The surface this binder covers is strongly basic, with a few greasy and aromatic side chains set among the arginines and lysines. It belongs to a GIY-YIG domain-containing protein from an Acidobacteriota bacterium, and the binder is a minibinder of 80 residues. Every structure and every binding effect described here is computed; none has been measured.

Target sequence: MNLYYVYVLASLRRILYIGITGDLEKRLAYHRSFENQNAFTSRYGITRLVYVEEFTDPNQAIAREKQLKGWRRAKKVRLIEQTNRDWLDLAPPTHTVPSPSASQGSTSGSG

Starting binder sequence: MAKRFLAKATDGDETKVLDVILDGDTVYVRDVNNPDSDRFHQLDAELDEGKSDEEAVFTVMTDLISDVMPNPTVTIEELN

Modelled complex:
Amino acid sequence: MNLYYVYVLASLRRILYIGITGDLEKRLAYHRSFENQNAFTSRYGITRLVYVEEFTDPNQAIAREKQLKGWRRAKKVRLIEQTNRDWLDLAPPTHTVPSPSASQGSTSGSG
Amino acid sequence: MAKRFLAKATDGDETKVLDVILDGDTVYVRDVNNPDSDRFHQLDAELDEGKSDEEAVFTVMTDLISDVMPNPTVTIEELN
């Protein structure tokens, strides 16, 4: 079964970018690469996954991406906040484990 | 009718130059200094009603740049 994703990235100031992919993990890594200065979203910090929808039909995913890109911002914001009121990164690199704030972000990168 | 702007941000020695299209409520942006990108990227940011188009572009570009440039000075020039 192939899965397709329509996703929304946000910067810290909540500038939004809408994308579509068949491999969300690979696509997020592309958006988050410091060494890849060619990706606009990476260069401008639009890297927090704030919303995602999953599809089994790529034509439905394509249609949904086009629909979301045509919405006014207020409607996109309402959609995001229905499931992610606090605008959390839904796929943080190391933040999904309950941790007593010992380290922030990439401090375990040496392993 | 779409309008074009050039946004320039400086912070000491660092400069970013952005080519901007404002089309209704939608902002499209291209980083002039990105050597592999001819493409405009659609962004969605807060556009306040009651602001001029230049003020709206200034706000969006300042928001975009402020996440990656700590103390930017931003200028906007409308193009024909």

On the target, Phe40, Arg43 and Tyr44 share one helix, Lys69, Arg73 and Lys76 lie on helical segments further along, and Ile15, Leu16 and Tyr17 form a strand. Arg13 and Arg72 sit in loops. In the starting model, the binder's Lys16, Leu18, Leu64 and Val68 rest against Tyr44, while Val29 and His41 meet Phe40. Binder acids answer the positive charge: Asp25 pairs with Arg72, Asp31 with Arg43, Asp44 with Lys76 and Asp67 with Arg13. This design is the first reference, and each trial is compared with the reference of its moment.

Trial 1 changes one loop residue of the binder, aspartate 67 to isoleucine. Applied to this binder, the mutation is predicted to yield a binder about equivalent to the reference, which stays in place. Asp67 hydrogen-bonds to target Ser11 and forms a salt bridge with Arg13. Ile67 can do neither and instead rests against Leu12 and Arg13. The binder's Asp63 now pairs with Arg13, which may make up for the lost charge.

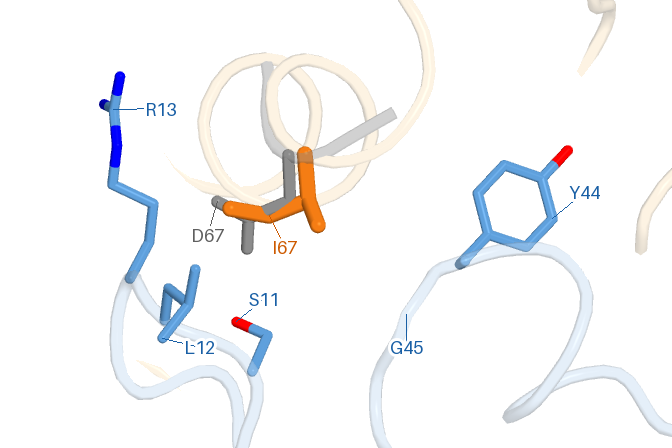
Aspartate 67 to isoleucine, with the old side chain in gray, the new one in orange and target residues Ser11, Leu12, Arg13, Tyr44 and Gly45 in blue. These views use one predicted model apiece and draw its polar contacts as dashes; some don't hold up in repeat predictions, and the text doesn't count them.

Trial 2 combines three mutations: valine 29 to arginine on a strand, asparagine 34 to tyrosine in a loop, and valine 60 to glutamate on the helix. What they do together to predicted binding is weaken it, by a large margin, and the reference stands. Before the change, Val29 covers Phe40, the Asn34 side chain hydrogen-bonds to the backbone of Asn38, and Val60 lightly touches Ile15. None of the three replacements settles into a dependable position in the model. Putting charge beside greasy target residues is a plausible cause, but the trial cannot say which mutation does the harm.

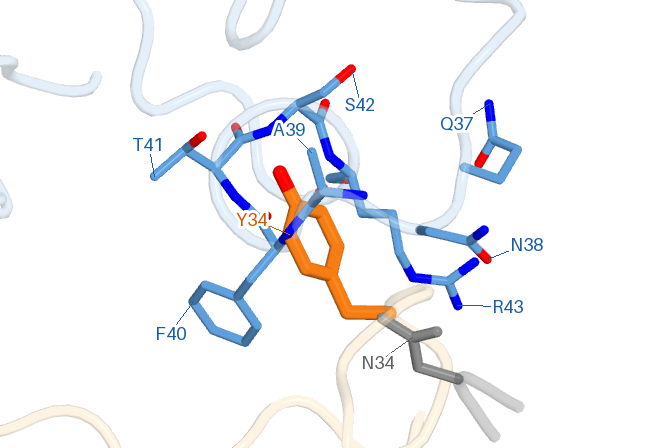
Asparagine 34 to tyrosine, laid onto the earlier design's pose, with target residues Gln37, Asn38, Ala39, Phe40, Thr41, Ser42 and Arg43.

Trial 3 takes lysine 16, on a binder strand, to arginine. Outcome of the mutation: the complex with the target is predicted to be about as stable as before, so the reference is kept. Lys16 lies against Tyr44, and Arg16 does the same while adding a side-chain hydrogen bond to the backbone of Arg43. It also brings one positive charge close to another, that of Arg43, and Asp31 loses its contact with Phe40. The gain and the costs may simply cancel.

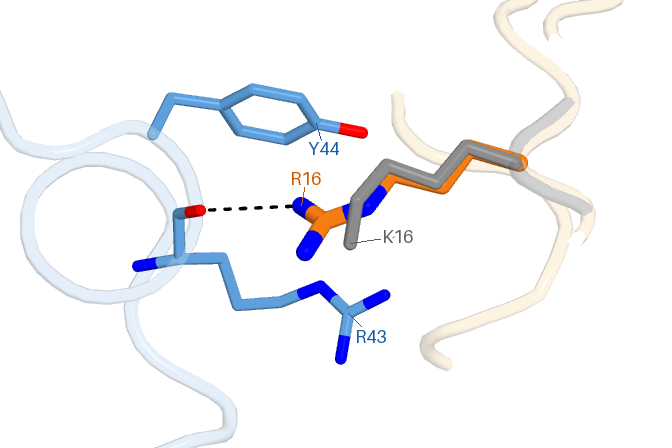
Lysine 16 to arginine, beside target residues Arg43 and Tyr44.

Trial 4 trims a loop residue, alanine 45 to glycine. Applied to this binder, the mutation yields a tighter predicted binder of the target and becomes the new reference. Position 45 has only slight contact with Ile15 and Arg73, both before and after. The visible difference is next door, where the binder's Leu43 now reaches Tyr17. A smaller residue may let the loop sit better against the target.

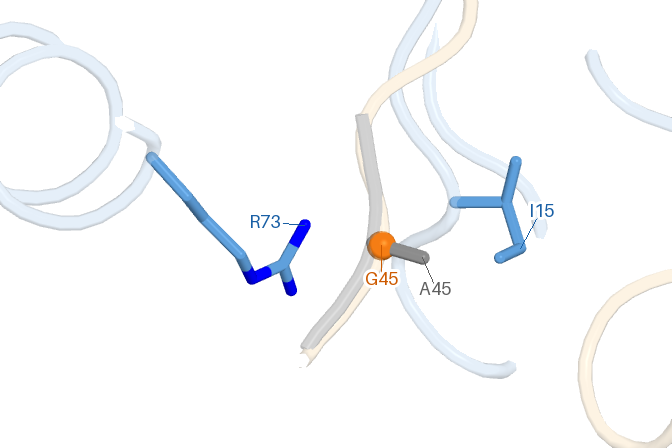
Alanine 45 to glycine, beside target residues Ile15 and Arg73.

Trial 5 replaces another loop residue, aspartate 25 to histidine. What this does to predicted binding is strengthen it, and the mutation joins the reference. Asp25 forms a salt bridge with Arg72; His25 gives that up and lies against the same arginine. Charge alone would argue for the aspartate, so the result is a useful surprise. An aromatic ring can also pack well against an arginine side chain, which may be what counts here.

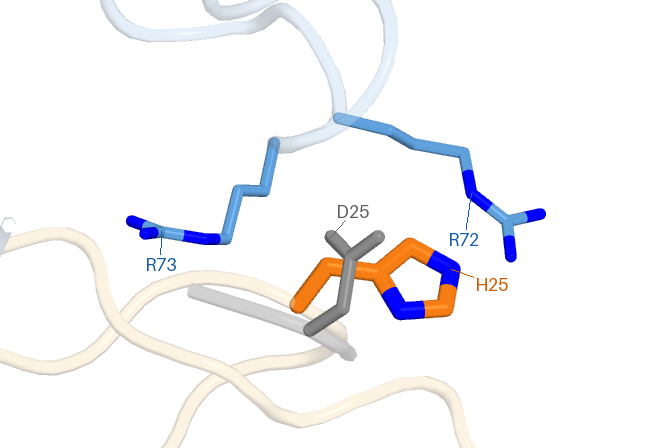
Aspartate 25 to histidine, beside target residues Arg72 and Arg73.

Trial 6 makes three mutations in binder loops: aspartate 36 to histidine, aspartate 48 to glutamate and aspartate 67 to asparagine. Outcome of the set: it is predicted to destabilize the complex, and the reference remains. His36 gains contact with Asn38, while residue 48 has no lasting contact in either version. Asp67 gives up its salt bridge with Arg13 and its hydrogen bond to the backbone of Leu12; Asn67 bonds to the backbone of Tyr44 and Gly45 instead. Leu43 also loses Tyr17. The missing charge at 67 is a tempting explanation, but isoleucine there cost nothing clear in trial 1, so the blame stays shared.

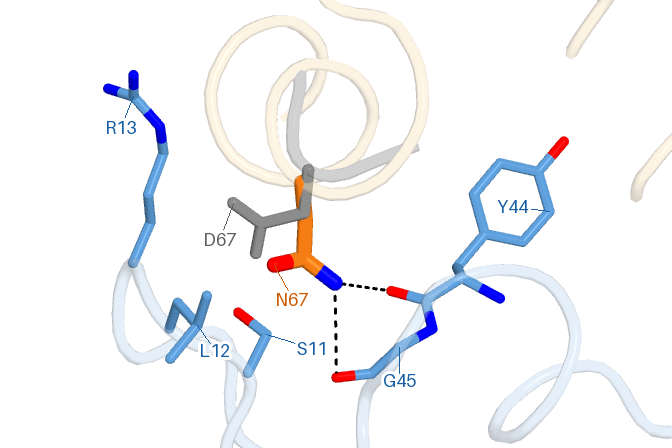
Aspartate 67 to asparagine, beside target residues Ser11, Leu12, Arg13, Tyr44 and Gly45.

Trial 7 returns to lysine 16 to arginine, now alongside Gly45 and His25. Applied to this binder, the mutation yields a predicted binder roughly equivalent to the reference, which is unchanged. Both side chains rest against Tyr44, and this time the arginine shows no hydrogen bond to Arg43. Similar contact and the same charge fit a similar result.

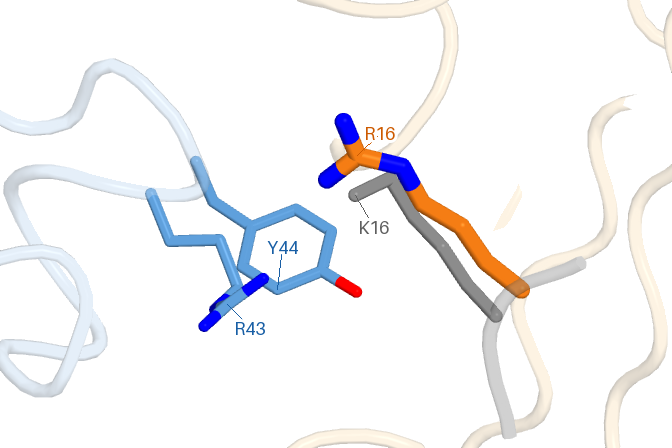
Lysine 16 to arginine in the updated binder, beside target residues Arg43 and Tyr44.

Trial 8 alters the loop just after the binder's helix, valine 68 to aspartate. What the mutation does to predicted binding is weaken it severely, and the reference stays. Val68 lies against the ring of Tyr44. Asp68 finds no reliable place in the model. A small charged group is a poor substitute for a greasy one against that ring, which probably explains much of the loss.

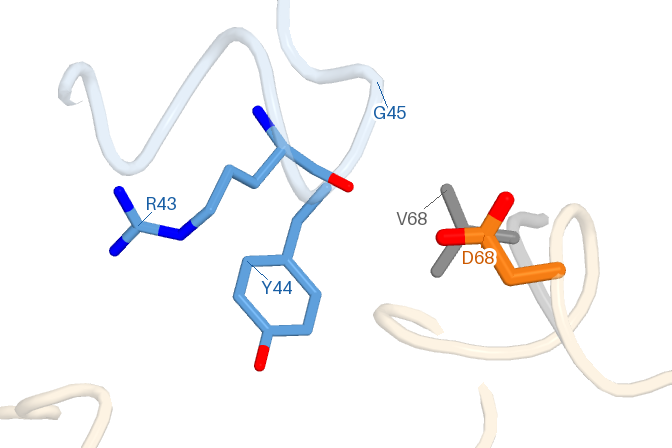
Valine 68 to aspartate, laid onto the earlier design's pose, with target residues Arg43, Tyr44 and Gly45.

Trial 9 revisits position 45, glycine 45 to serine. Outcome of the mutation: a large predicted destabilization of the complex, so glycine is retained. Ser45 itself only grazes Arg73, but its surroundings shift. Asp31 loses Phe40, Leu43 loses Tyr17, and the backbone of Asp44 loses its hydrogen bond to Arg73. New contacts from Asn34 to the backbone of Asn38 and from Leu64 to Phe40 do not make up for this. Even a small added side chain seems unwelcome here, in line with the gain from alanine to glycine.

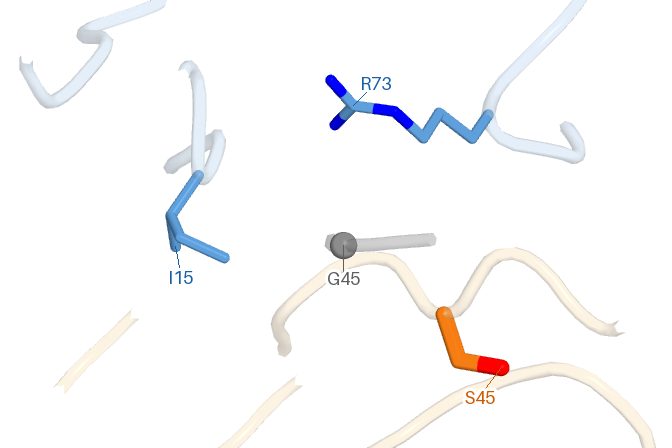
Glycine 45 to serine, beside target residues Ile15 and Arg73.

Trial 10 swaps one greasy helix residue for another, isoleucine 65 to leucine. Applied to this binder, the mutation yields a predicted binder about equal to the reference, which does not change. Either residue makes only slight contact with Tyr44. With size and greasiness nearly the same, little difference is expected.

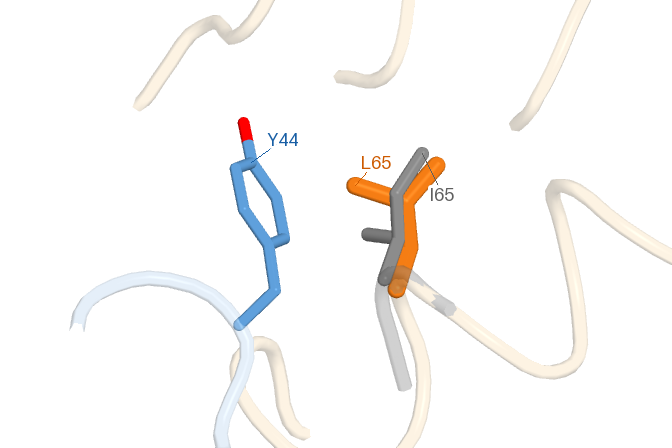
Isoleucine 65 to leucine, beside target residue Tyr44.

Trial 11 reshapes a loop residue, leucine 43 to isoleucine. What the mutation does to predicted binding is strengthen it, and the reference now carries Ile43. Leu43 touches Ile15, Tyr17 and Phe40, whereas Ile43 keeps only Ile15. Fewer contacts accompany a better prediction, so the contacts do not explain this gain.

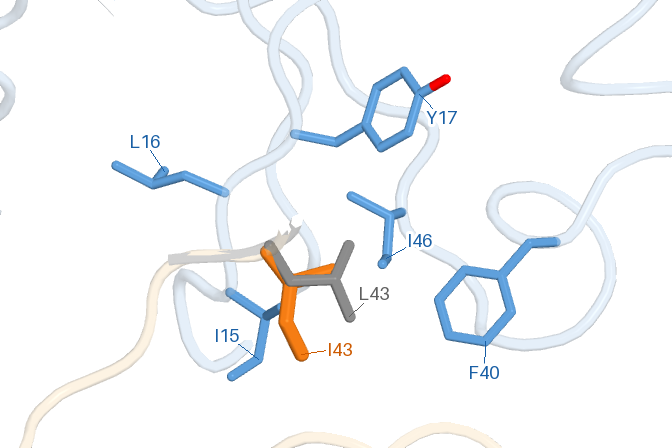
Leucine 43 to isoleucine, beside target residues Ile15, Leu16, Tyr17, Phe40 and Ile46.

Trial 12 tests lysine 16 to arginine again, in the presence of Ile43. Outcome of the mutation: the predicted stability of the complex stays about the same, and so does the reference. Arg16 keeps Tyr44 and hydrogen-bonds to the backbone of Arg43, again with two positive charges close together. Asn34 gains a hydrogen bond to the backbone of Asn38, while Leu64 loses Ile46. As in trial 3, gains and costs may balance.

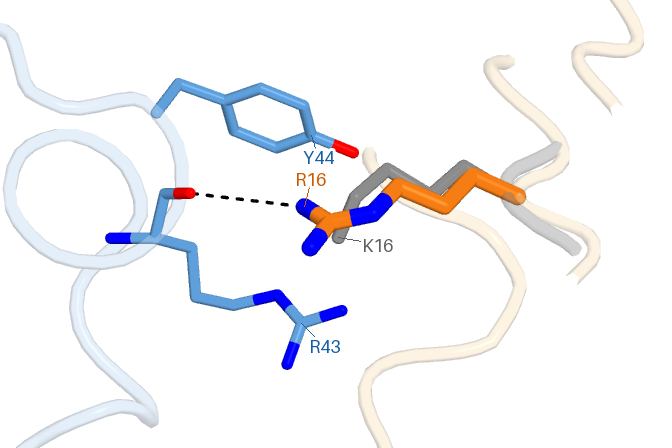
Lysine 16 to arginine in the binder carrying Ile43, beside target residues Arg43 and Tyr44.

Trial 13 turns a polar loop residue greasy, glutamine 42 to leucine. Applied to this binder, the mutation yields a looser predicted binder, and the reference keeps its glutamine. The Gln42 side chain hydrogen-bonds to the backbone of Lys69 and also rests against that residue. Leu42 keeps the contact but cannot form the bond, which is the likely reason for the loss.

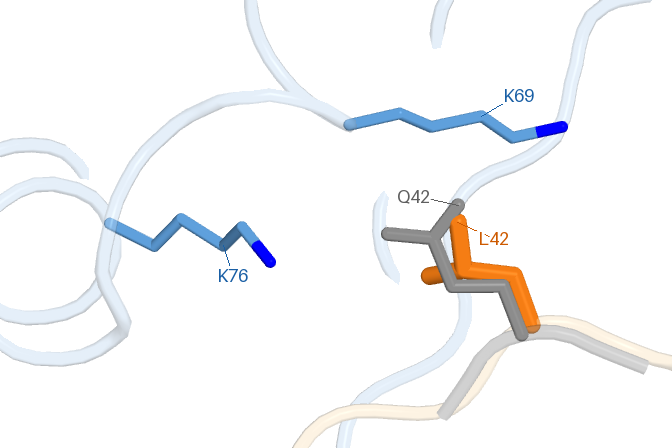
Glutamine 42 to leucine, beside target residues Lys69 and Lys76.

Trial 14 joins three mutations: lysine 16 to arginine, aspartate 36 to glycine in a loop, and glutamate 78 to arginine on a strand. What they do together to predicted binding is strengthen it, and all three enter the reference. Arg16 again bonds to the backbone of Arg43 and lies against Tyr44. Gly36 has only slight contact with Asn38, and residue 78 has no steady contact before or after. Asn34 gains a hydrogen bond to the backbone of Asn38 and rests against it. Arginine 16 alone came out level three times, so the gain seems to need one or both of the others, or the combination.

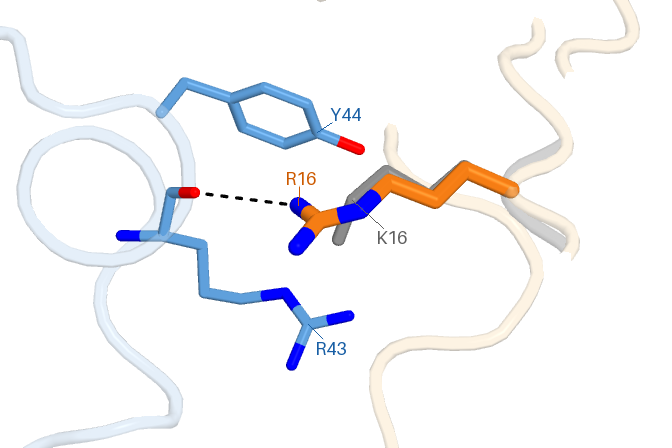
Lysine 16 to arginine from the triple mutant, beside target residues Arg43 and Tyr44.

Trial 15 removes a charge from the helix, aspartate 63 to alanine. Outcome of the mutation: the complex is predicted to be about as stable as before, and the reference holds. Both residues touch Arg13 and Ile15. Asp63 makes no salt bridge in this reference, so its charge may add little.

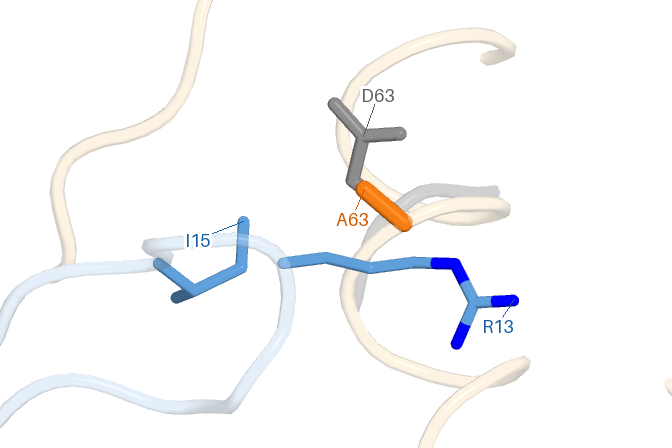
Aspartate 63 to alanine, beside target residues Arg13 and Ile15.

Trial 16 shortens an acid in a loop, glutamate 46 to aspartate. Applied to this binder, the mutation yields a predicted binder about equivalent to the reference, which is kept. Glu46 forms a salt bridge with Arg73; the shorter Asp46 only grazes it. Asp44 also engages Arg73, which may soften the loss.

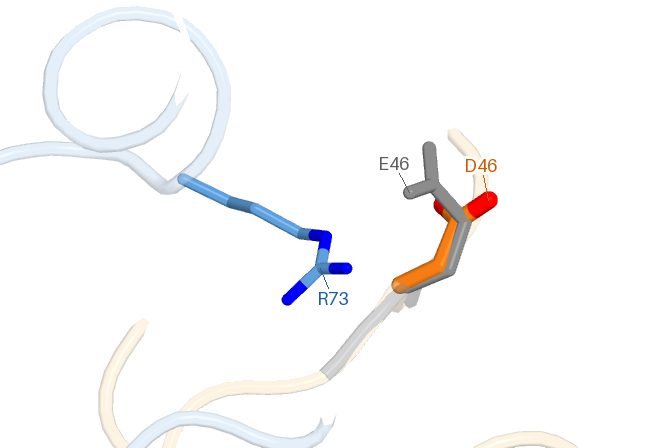
Glutamate 46 to aspartate, beside target residue Arg73.

Trial 17 tries the longer acid at position 68, valine 68 to glutamate. What the mutation does to predicted binding is weaken it, and the reference stays as it is. Glu68 still reaches Tyr44 and adds contact with Arg43, as does Arg16, but Asp67 no longer rests against Arg13. Charge again appears to suit this spot less well than a greasy side chain, even with an arginine nearby.

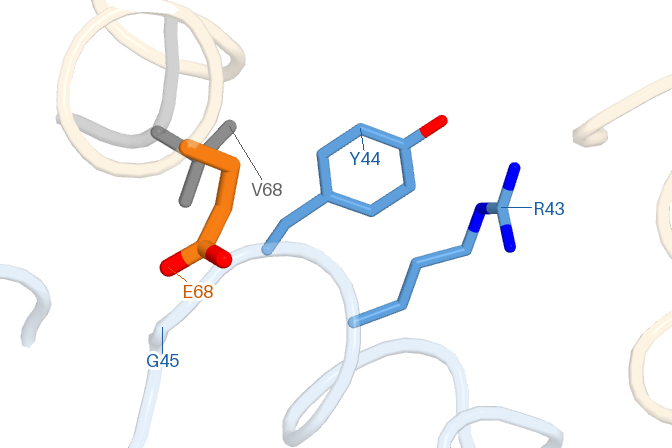
Valine 68 to glutamate, beside target residues Arg43, Tyr44 and Gly45.

The overall best is therefore the reference set in trial 14. It carries Arg16, His25, Gly36, Ile43, Gly45 and Arg78, and is predicted to bind far better than the starting design.

Final binder sequence: MAKRFLAKATDGDETRVLDVILDGHTVYVRDVNNPGSDRFHQIDGELDEGKSDEEAVFTVMTDLISDVMPNPTVTIERLN

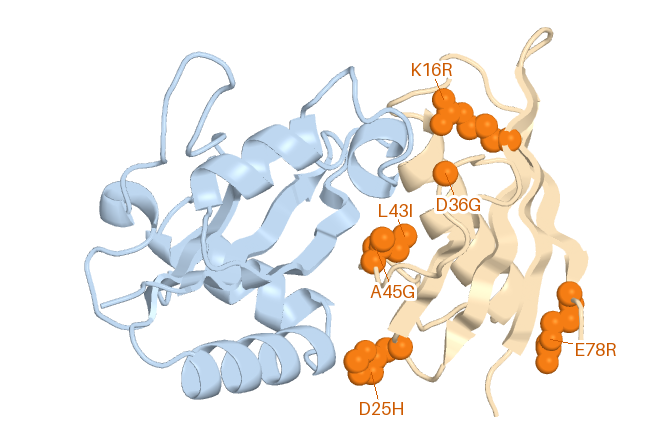
The whole final complex, with the target in pale blue, the binder in pale orange and the side chains that differ from the start as orange spheres.

What the predictions favor for this target is a greasy center ringed by well-placed polar and acidic groups. Around Tyr44 and Phe40, the binder uses Leu18, Val29, His41, Leu64 and Val68. Position 68 is the best tested of these: both acids lose there, so it should stay greasy. Position 43, against Ile15, favors isoleucine over leucine, for reasons the contacts leave open.

Along the basic edge, Asp31 pairs with Arg43, Asp44 with Arg73 and Lys76, Glu46 with Arg73, Glu49 with Arg72, and Asp67 with Arg13. These acids suit the target's charge, but not every one is shown to be essential: shortening Glu46 costs nothing clear, and neither does replacing Asp67 with isoleucine in the starting design. At position 25, histidine against Arg72 is predicted to do better than an acid.

Side chains that bond to the target's backbone also deserve care. Gln42 should keep its bond to Lys69, and Asn34 appears useful for its bond to Asn38, though it was only mutated alongside other residues. Position 16 accepts lysine or arginine, and the benefit of arginine together with Gly36 and Arg78 cannot be divided among them. Above all, position 45 should stay as small as possible, since glycine is favored over both alanine and serine. The things to avoid are bulk at 45, charge at 68, and the loss of the polar group at 42.